Residue replacements in a minibinder against a bacterial DUF433 domain-containing protein

A helical leucine stood out on the target, a bacterial DUF433 domain-containing protein, because both helices of the starting 74-residue minibinder leaned on it. All structures and outcomes here were computed, and none was confirmed by experiment.

Target sequence: MEHKRIDVNPGIMFGKPIIKGTRITVEHILRKLAGGMTADEIIKDHPHLKPEDIFAAERFAADYLAQEEIVFASGSKL

Starting binder: SKEEEEELLEELEALKAQFEIDKGEADLILRAAKKTMGPEEFAKFKKYLEEIMERKRKRIERVEKLYLEAKAKS

In silico complex, binder last:
Amino acid sequence: MEHKRIDVNPGIMFGKPIIKGTRITVEHILRKLAGGMTADEIIKDHPHLKPEDIFAAERFAADYLAQEEIVFASGSKL
Amino acid sequence: SKEEEEELLEELEALKAQFEIDKGEADLILRAAKKTMGPEEFAKFKKYLEEIMERKRKRIERVEKLYLEAKAKS
């Protein structure tokens, strides 16, 4: 599966999956949503995020759970 | 063999432990997706996650069967 909006960089957030071009992790987005925040509220707190980044985080987490081959924006694979 | 039985038991316990973690993660993902997806999209996404978890459950069942077979030979 290809995730063009997601990146893994060992030098950023200990290699945790992040939104490309940010230091915001997939996990952070998911926990905020699950905890009751709306996508609009998250974007207000992180104005460099787009709605597409929120959907990308959700899809990435599901695909990661499936243990499928994952290709990041950098071309790296898991 | 006793070695085969021990290896399968270790694998089985590891898979069960990971499955409990994966259940928590699937719940987190679904709670997040409910905030962002409409009802039809959410239903499809939920079904996708349920299929993932069912595949994981079936893997555990297969390893458990092999373990019980190896144990019976010991």

That leucine, Leu65, met binder Asp22, Ile52 and Lys56. The binder's first helix also covered target Leu30 to Gly36, and its second ran along Glu58 to Ala66. Each trial was made on, and compared with, the best design so far, called the baseline.

Trial 1, E11Q, left predicted affinity about the same and was not kept. Glu11, in the binder's first helix, had no consistent target contact, and glutamine only grazed target Ile70.

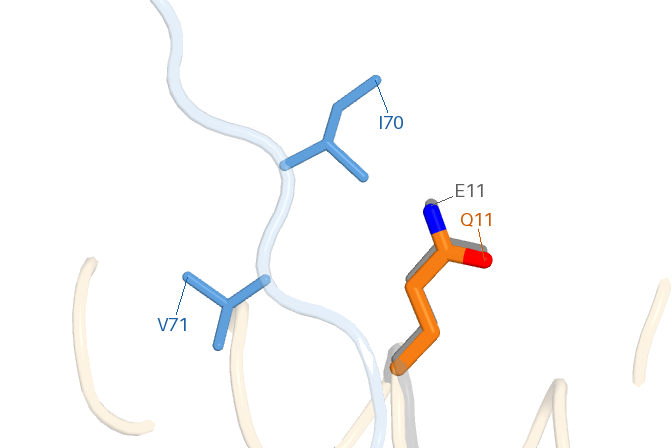
E11Q near target Ile70 and Val71, with the old binder laid onto the new pose, the old side chain gray, the new one orange and target residues blue. These views use one predicted model apiece and draw its polar contacts as dashes; the text counts only contacts that most of the models share.

In trial 2, R31F + M37H + K56Y underperformed badly in silico. Binder Arg31 and Lys56 had hydrogen-bonded to the target backbone at Ala34 and Leu65, respectively, while loop residue Met37 brushed target Glu58. The variant could not be placed reliably. Phenylalanine cannot donate arginine's hydrogen bond, but no single replacement could be blamed.

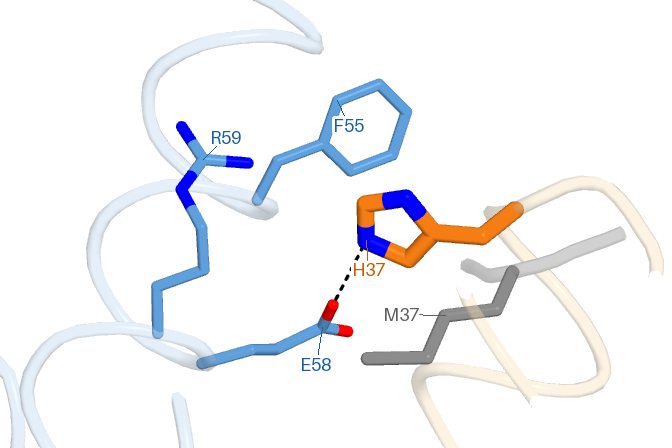
M37H with target Phe55, Glu58 and Arg59.

Trial 3, Y48R, gave a poorer predicted binder. Tyr48, in the binder's second helix, had rested on target Ala62 and hydrogen-bonded to Asp63. Arginine exchanged these for a salt bridge with target Glu68, which apparently did not make up for them.

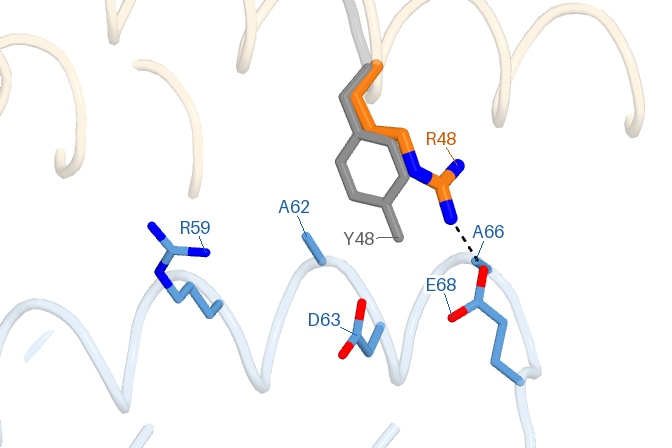
Y48R with target Arg59, Ala62, Asp63, Ala66 and Glu68.

With L8Y + M37R in trial 4, predicted affinity increased, and both replacements entered the baseline. Where Met37 had hardly reached target Glu58, arginine formed a salt bridge with it and lay against Phe55. A long, positive side chain suits an acid beside an aromatic ring. Binder position 8, in the first helix, made no lasting contact before or after, so Arg37 was the likelier contributor, though it was not tested alone.

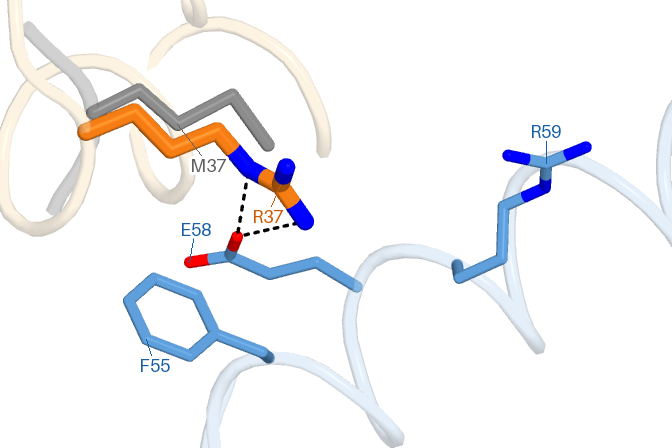
M37R with target Phe55, Glu58 and Arg59.

The predicted effect of Q18R in trial 5 was neutral, and the baseline stayed. Neither side chain at this first-helix position engaged the target, so the added charge had no evident partner there.

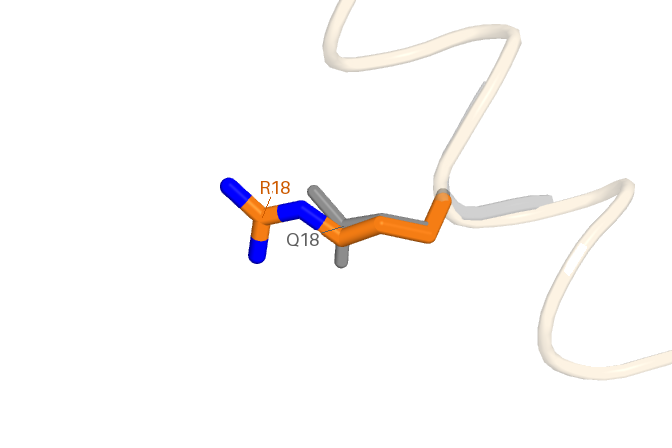
Q18R, with no target residue close enough to draw.

Trial 6, L28A, sharply decreased predicted affinity. Leu28, in the binder's first helix, had packed against target Leu30 and Arg31, whereas alanine held neither. Binder Arg31 also lost target Ala34, and binder Ala32 lost target Leu30. New contacts from binder Lys35, Thr36 and Arg37 did not compensate, suggesting that nonpolar bulk at position 28 seated this stretch of helix.

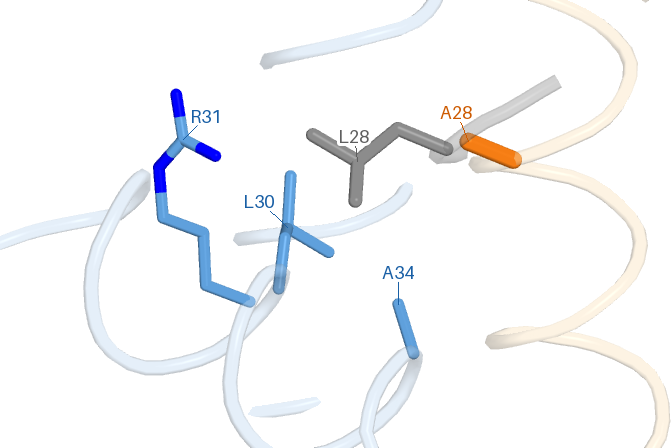
L28A with target Leu30, Arg31 and Ala34.

In trial 7, A26R + I29V had a negative predicted effect. Both first-helix positions kept their target partners, with 26 skimming Leu65 and 29 resting on Ala61, but binder Arg31 lost its hydrogen bond to the target's Ala34 backbone. The larger arginine or the shorter valine may have shifted the helix.

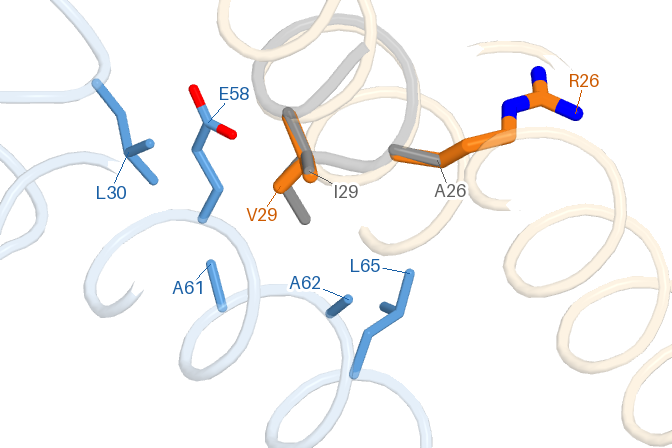
A26R + I29V with target Leu30, Glu58, Ala61, Ala62 and Leu65.

Trial 8, I29Y + K56Y, produced a far poorer predicted binder. Binder Ile29 had sat against target Ala61 and Lys56 against target Leu65, and the variant had no dependable pose. The rings may have been too bulky for these places. K56Y was shared with trial 2, which made it a suspect without isolating it.

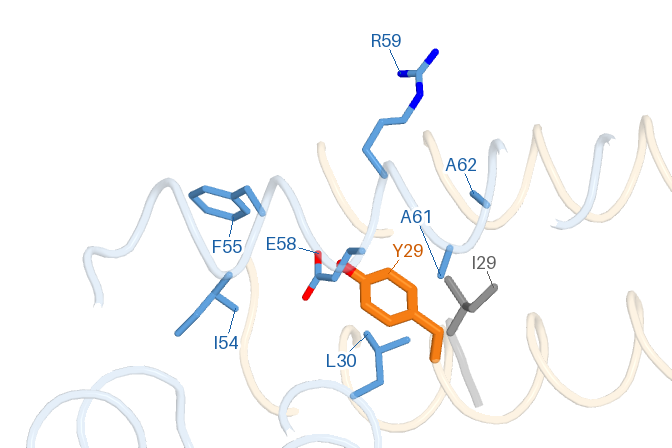
I29Y, with the variant laid onto the earlier design's pose, beside target Leu30, Ile54, Phe55, Glu58, Arg59, Ala61 and Ala62.

In trial 9, Q18R + Y48R + L49I outperformed the baseline in silico, and all three were carried forward. Binder Arg48 gave up tyrosine's packing on target Ala62 but now formed salt bridges with both Asp63 and Glu68. Next door, Ile49 kept leucine's contact with target Ala62 and added Leu65, which binder Ile29 and Met53 also reached. Arg18 stayed out of contact, while binder Thr36 and Phe45 lost target Phe55 and Arg59, respectively. Since Y48R alone had been unfavorable on an earlier baseline, its value probably depended on its surroundings, perhaps on Ile49 adjusting the packing.

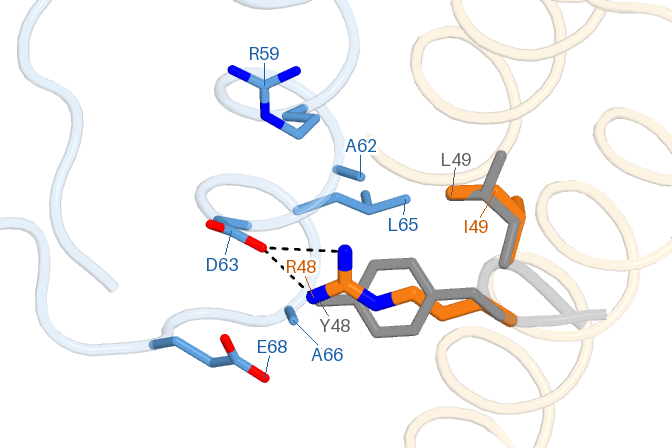
Y48R + L49I with target Arg59, Ala62, Asp63, Leu65, Ala66 and Glu68.

Trial 10, A33L + F45Y + I52L, had a strongly negative predicted effect. In the binder's first helix, Leu33 pressed on target Glu58, which alanine had only grazed. In the second, Tyr45 kept target Ala62 but lost Glu58, and Leu52 retained Leu65 and Ala66. Binder Arg37 gained a hydrogen bond to the target's Phe55 backbone, but Arg48, Ile49 and Met53 lost target Glu68, Ala62 and Leu65, respectively. The new shapes together may have disturbed a close fit.

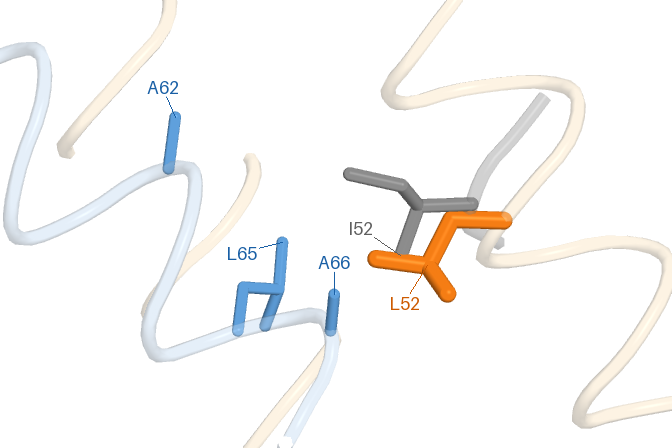
I52L with target Ala62, Leu65 and Ala66.

E4L, in trial 11, made no appreciable difference in silico and was dropped. Near the binder's N-terminus, neither glutamate nor leucine had a stable target contact.

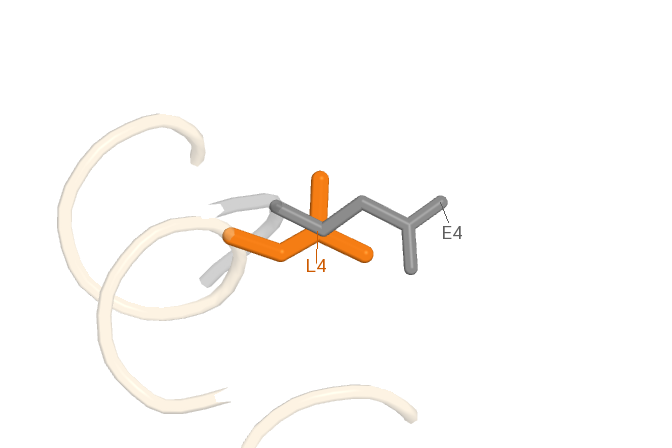
E4L, with no target residue close enough to draw.

With D22I in trial 12, predicted affinity decreased. Isoleucine at this first-helix position touched target Leu65 as aspartate had, but binder Met53 and Lys56 stopped packing against that leucine. The branched, nonpolar side chain may have displaced other partners of Leu65 instead of adding to them.

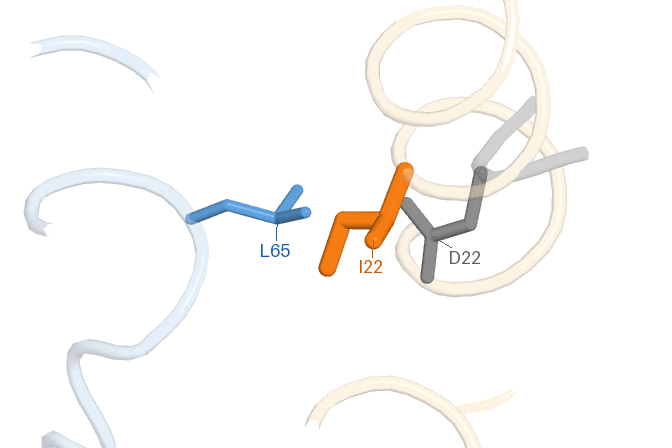
D22I with target Leu65.

Trial 13, L28V, gave a comparable predicted binder, so leucine stayed. Valine preserved the packing on target Leu30 and Arg31. Binder Glu25 gained a salt bridge with target Arg31, and binder Lys35 reached target Met37, without net benefit. Set beside L28A, this suggested that valine was large enough for the patch and alanine was not.

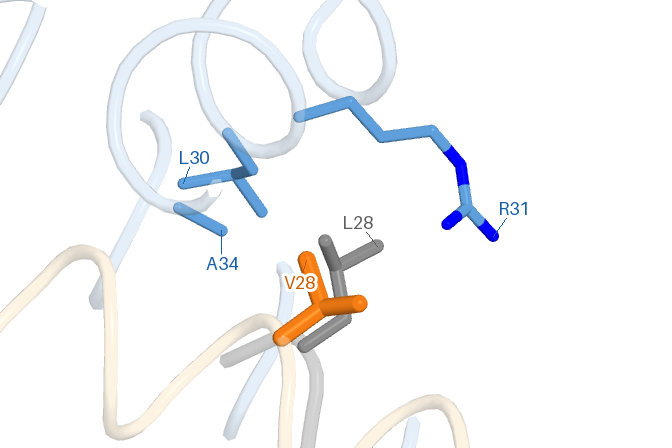
L28V with target Leu30, Arg31 and Ala34.

In trial 14, R59N had a positive predicted effect and joined the baseline. Arg59, in the binder's second helix, had made no persistent contact. Asparagine hydrogen-bonded to target Glu68 and packed against Ile70 and Leu78 in the target's C-terminal tail. Binder Glu7 gained packing on target Phe72 and hydrogen bonds with Ser74, although Arg48 lost its bridge to target Glu68. The shorter, neutral side chain plausibly gave the tail room to settle across both helices.

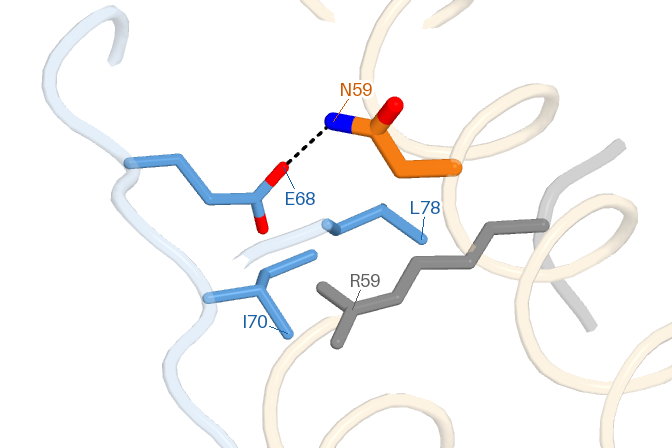
R59N with target Glu68, Ile70 and Leu78.

Trial 15, A26L, greatly decreased predicted affinity. Binder Ala26 had only brushed target Leu65, and with leucine no trustworthy complex emerged. As arginine here had also belonged to a poorer variant, the light contact probably did not mean there was spare room.

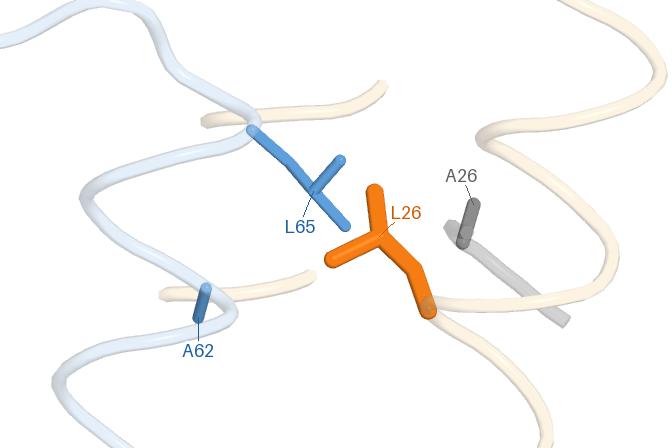
A26L with target Ala62 and Leu65.

In trial 16, Y8M underperformed in silico. Binder Tyr8, out of contact when introduced, lay against target Phe72 in this baseline. Methionine lost that contact, and binder Glu7 let go of target Phe72 and Ser74, though Arg48 regained target Glu68. Aromatic packing therefore seemed to help hold the tail.

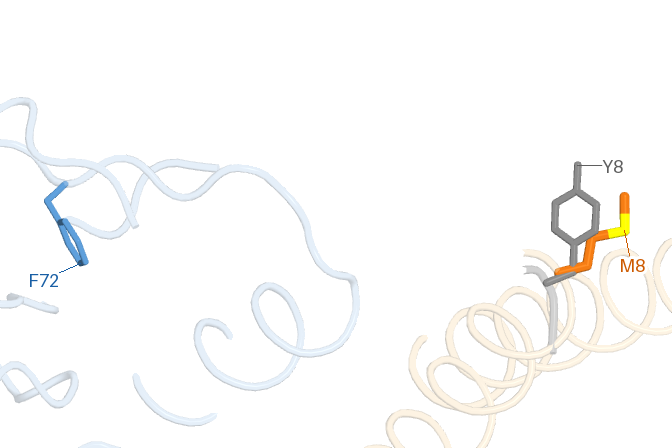
Y8M with target Phe72.

The best design overall came from trial 14 and carried L8Y + Q18R + M37R + Y48R + L49I + R59N. It was a far better predicted binder than the start, with a confidently modelled interface.

Final binder: SKEEEEEYLEELEALKARFEIDKGEADLILRAAKKTRGPEEFAKFKKRIEEIMERKRKNIERVEKLYLEAKAKS

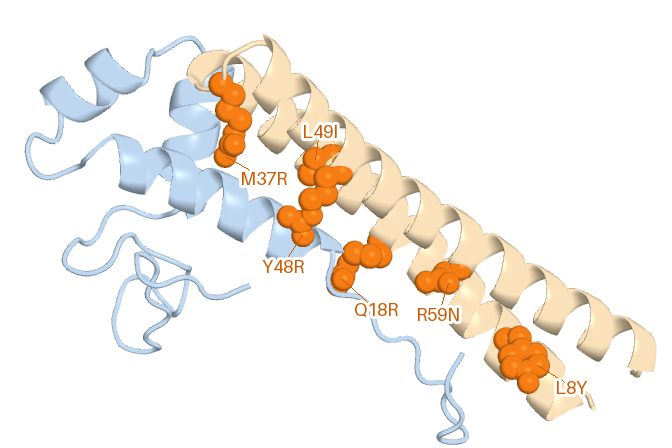
The whole final complex, with the target pale blue, the binder pale orange and side chains that differ from the start as orange spheres.

The predictions favored a closely fitted nonpolar center, with binder Ile29, Ile49, Ile52 and Met53 around target Leu65, Phe45 on target Ala62, and leucine or valine at 28 against target Leu30 and Arg31. At the edges, the preferred design kept binder Arg31 and Lys56 as donors to the target backbone and paired arginines at 37 and 48 with target Glu58 and Asp63, though Arg48 was favored only alongside other replacements. For the target's tail, the predictions favored a short, polar asparagine at binder position 59 and an aromatic ring at 8, supported by Glu7. They disfavored alanine at 28, bulk at 26 and isoleucine at 22, as well as the combinations that put aromatics at 29, 31 and 56 or altered 33, 45 and 52 together.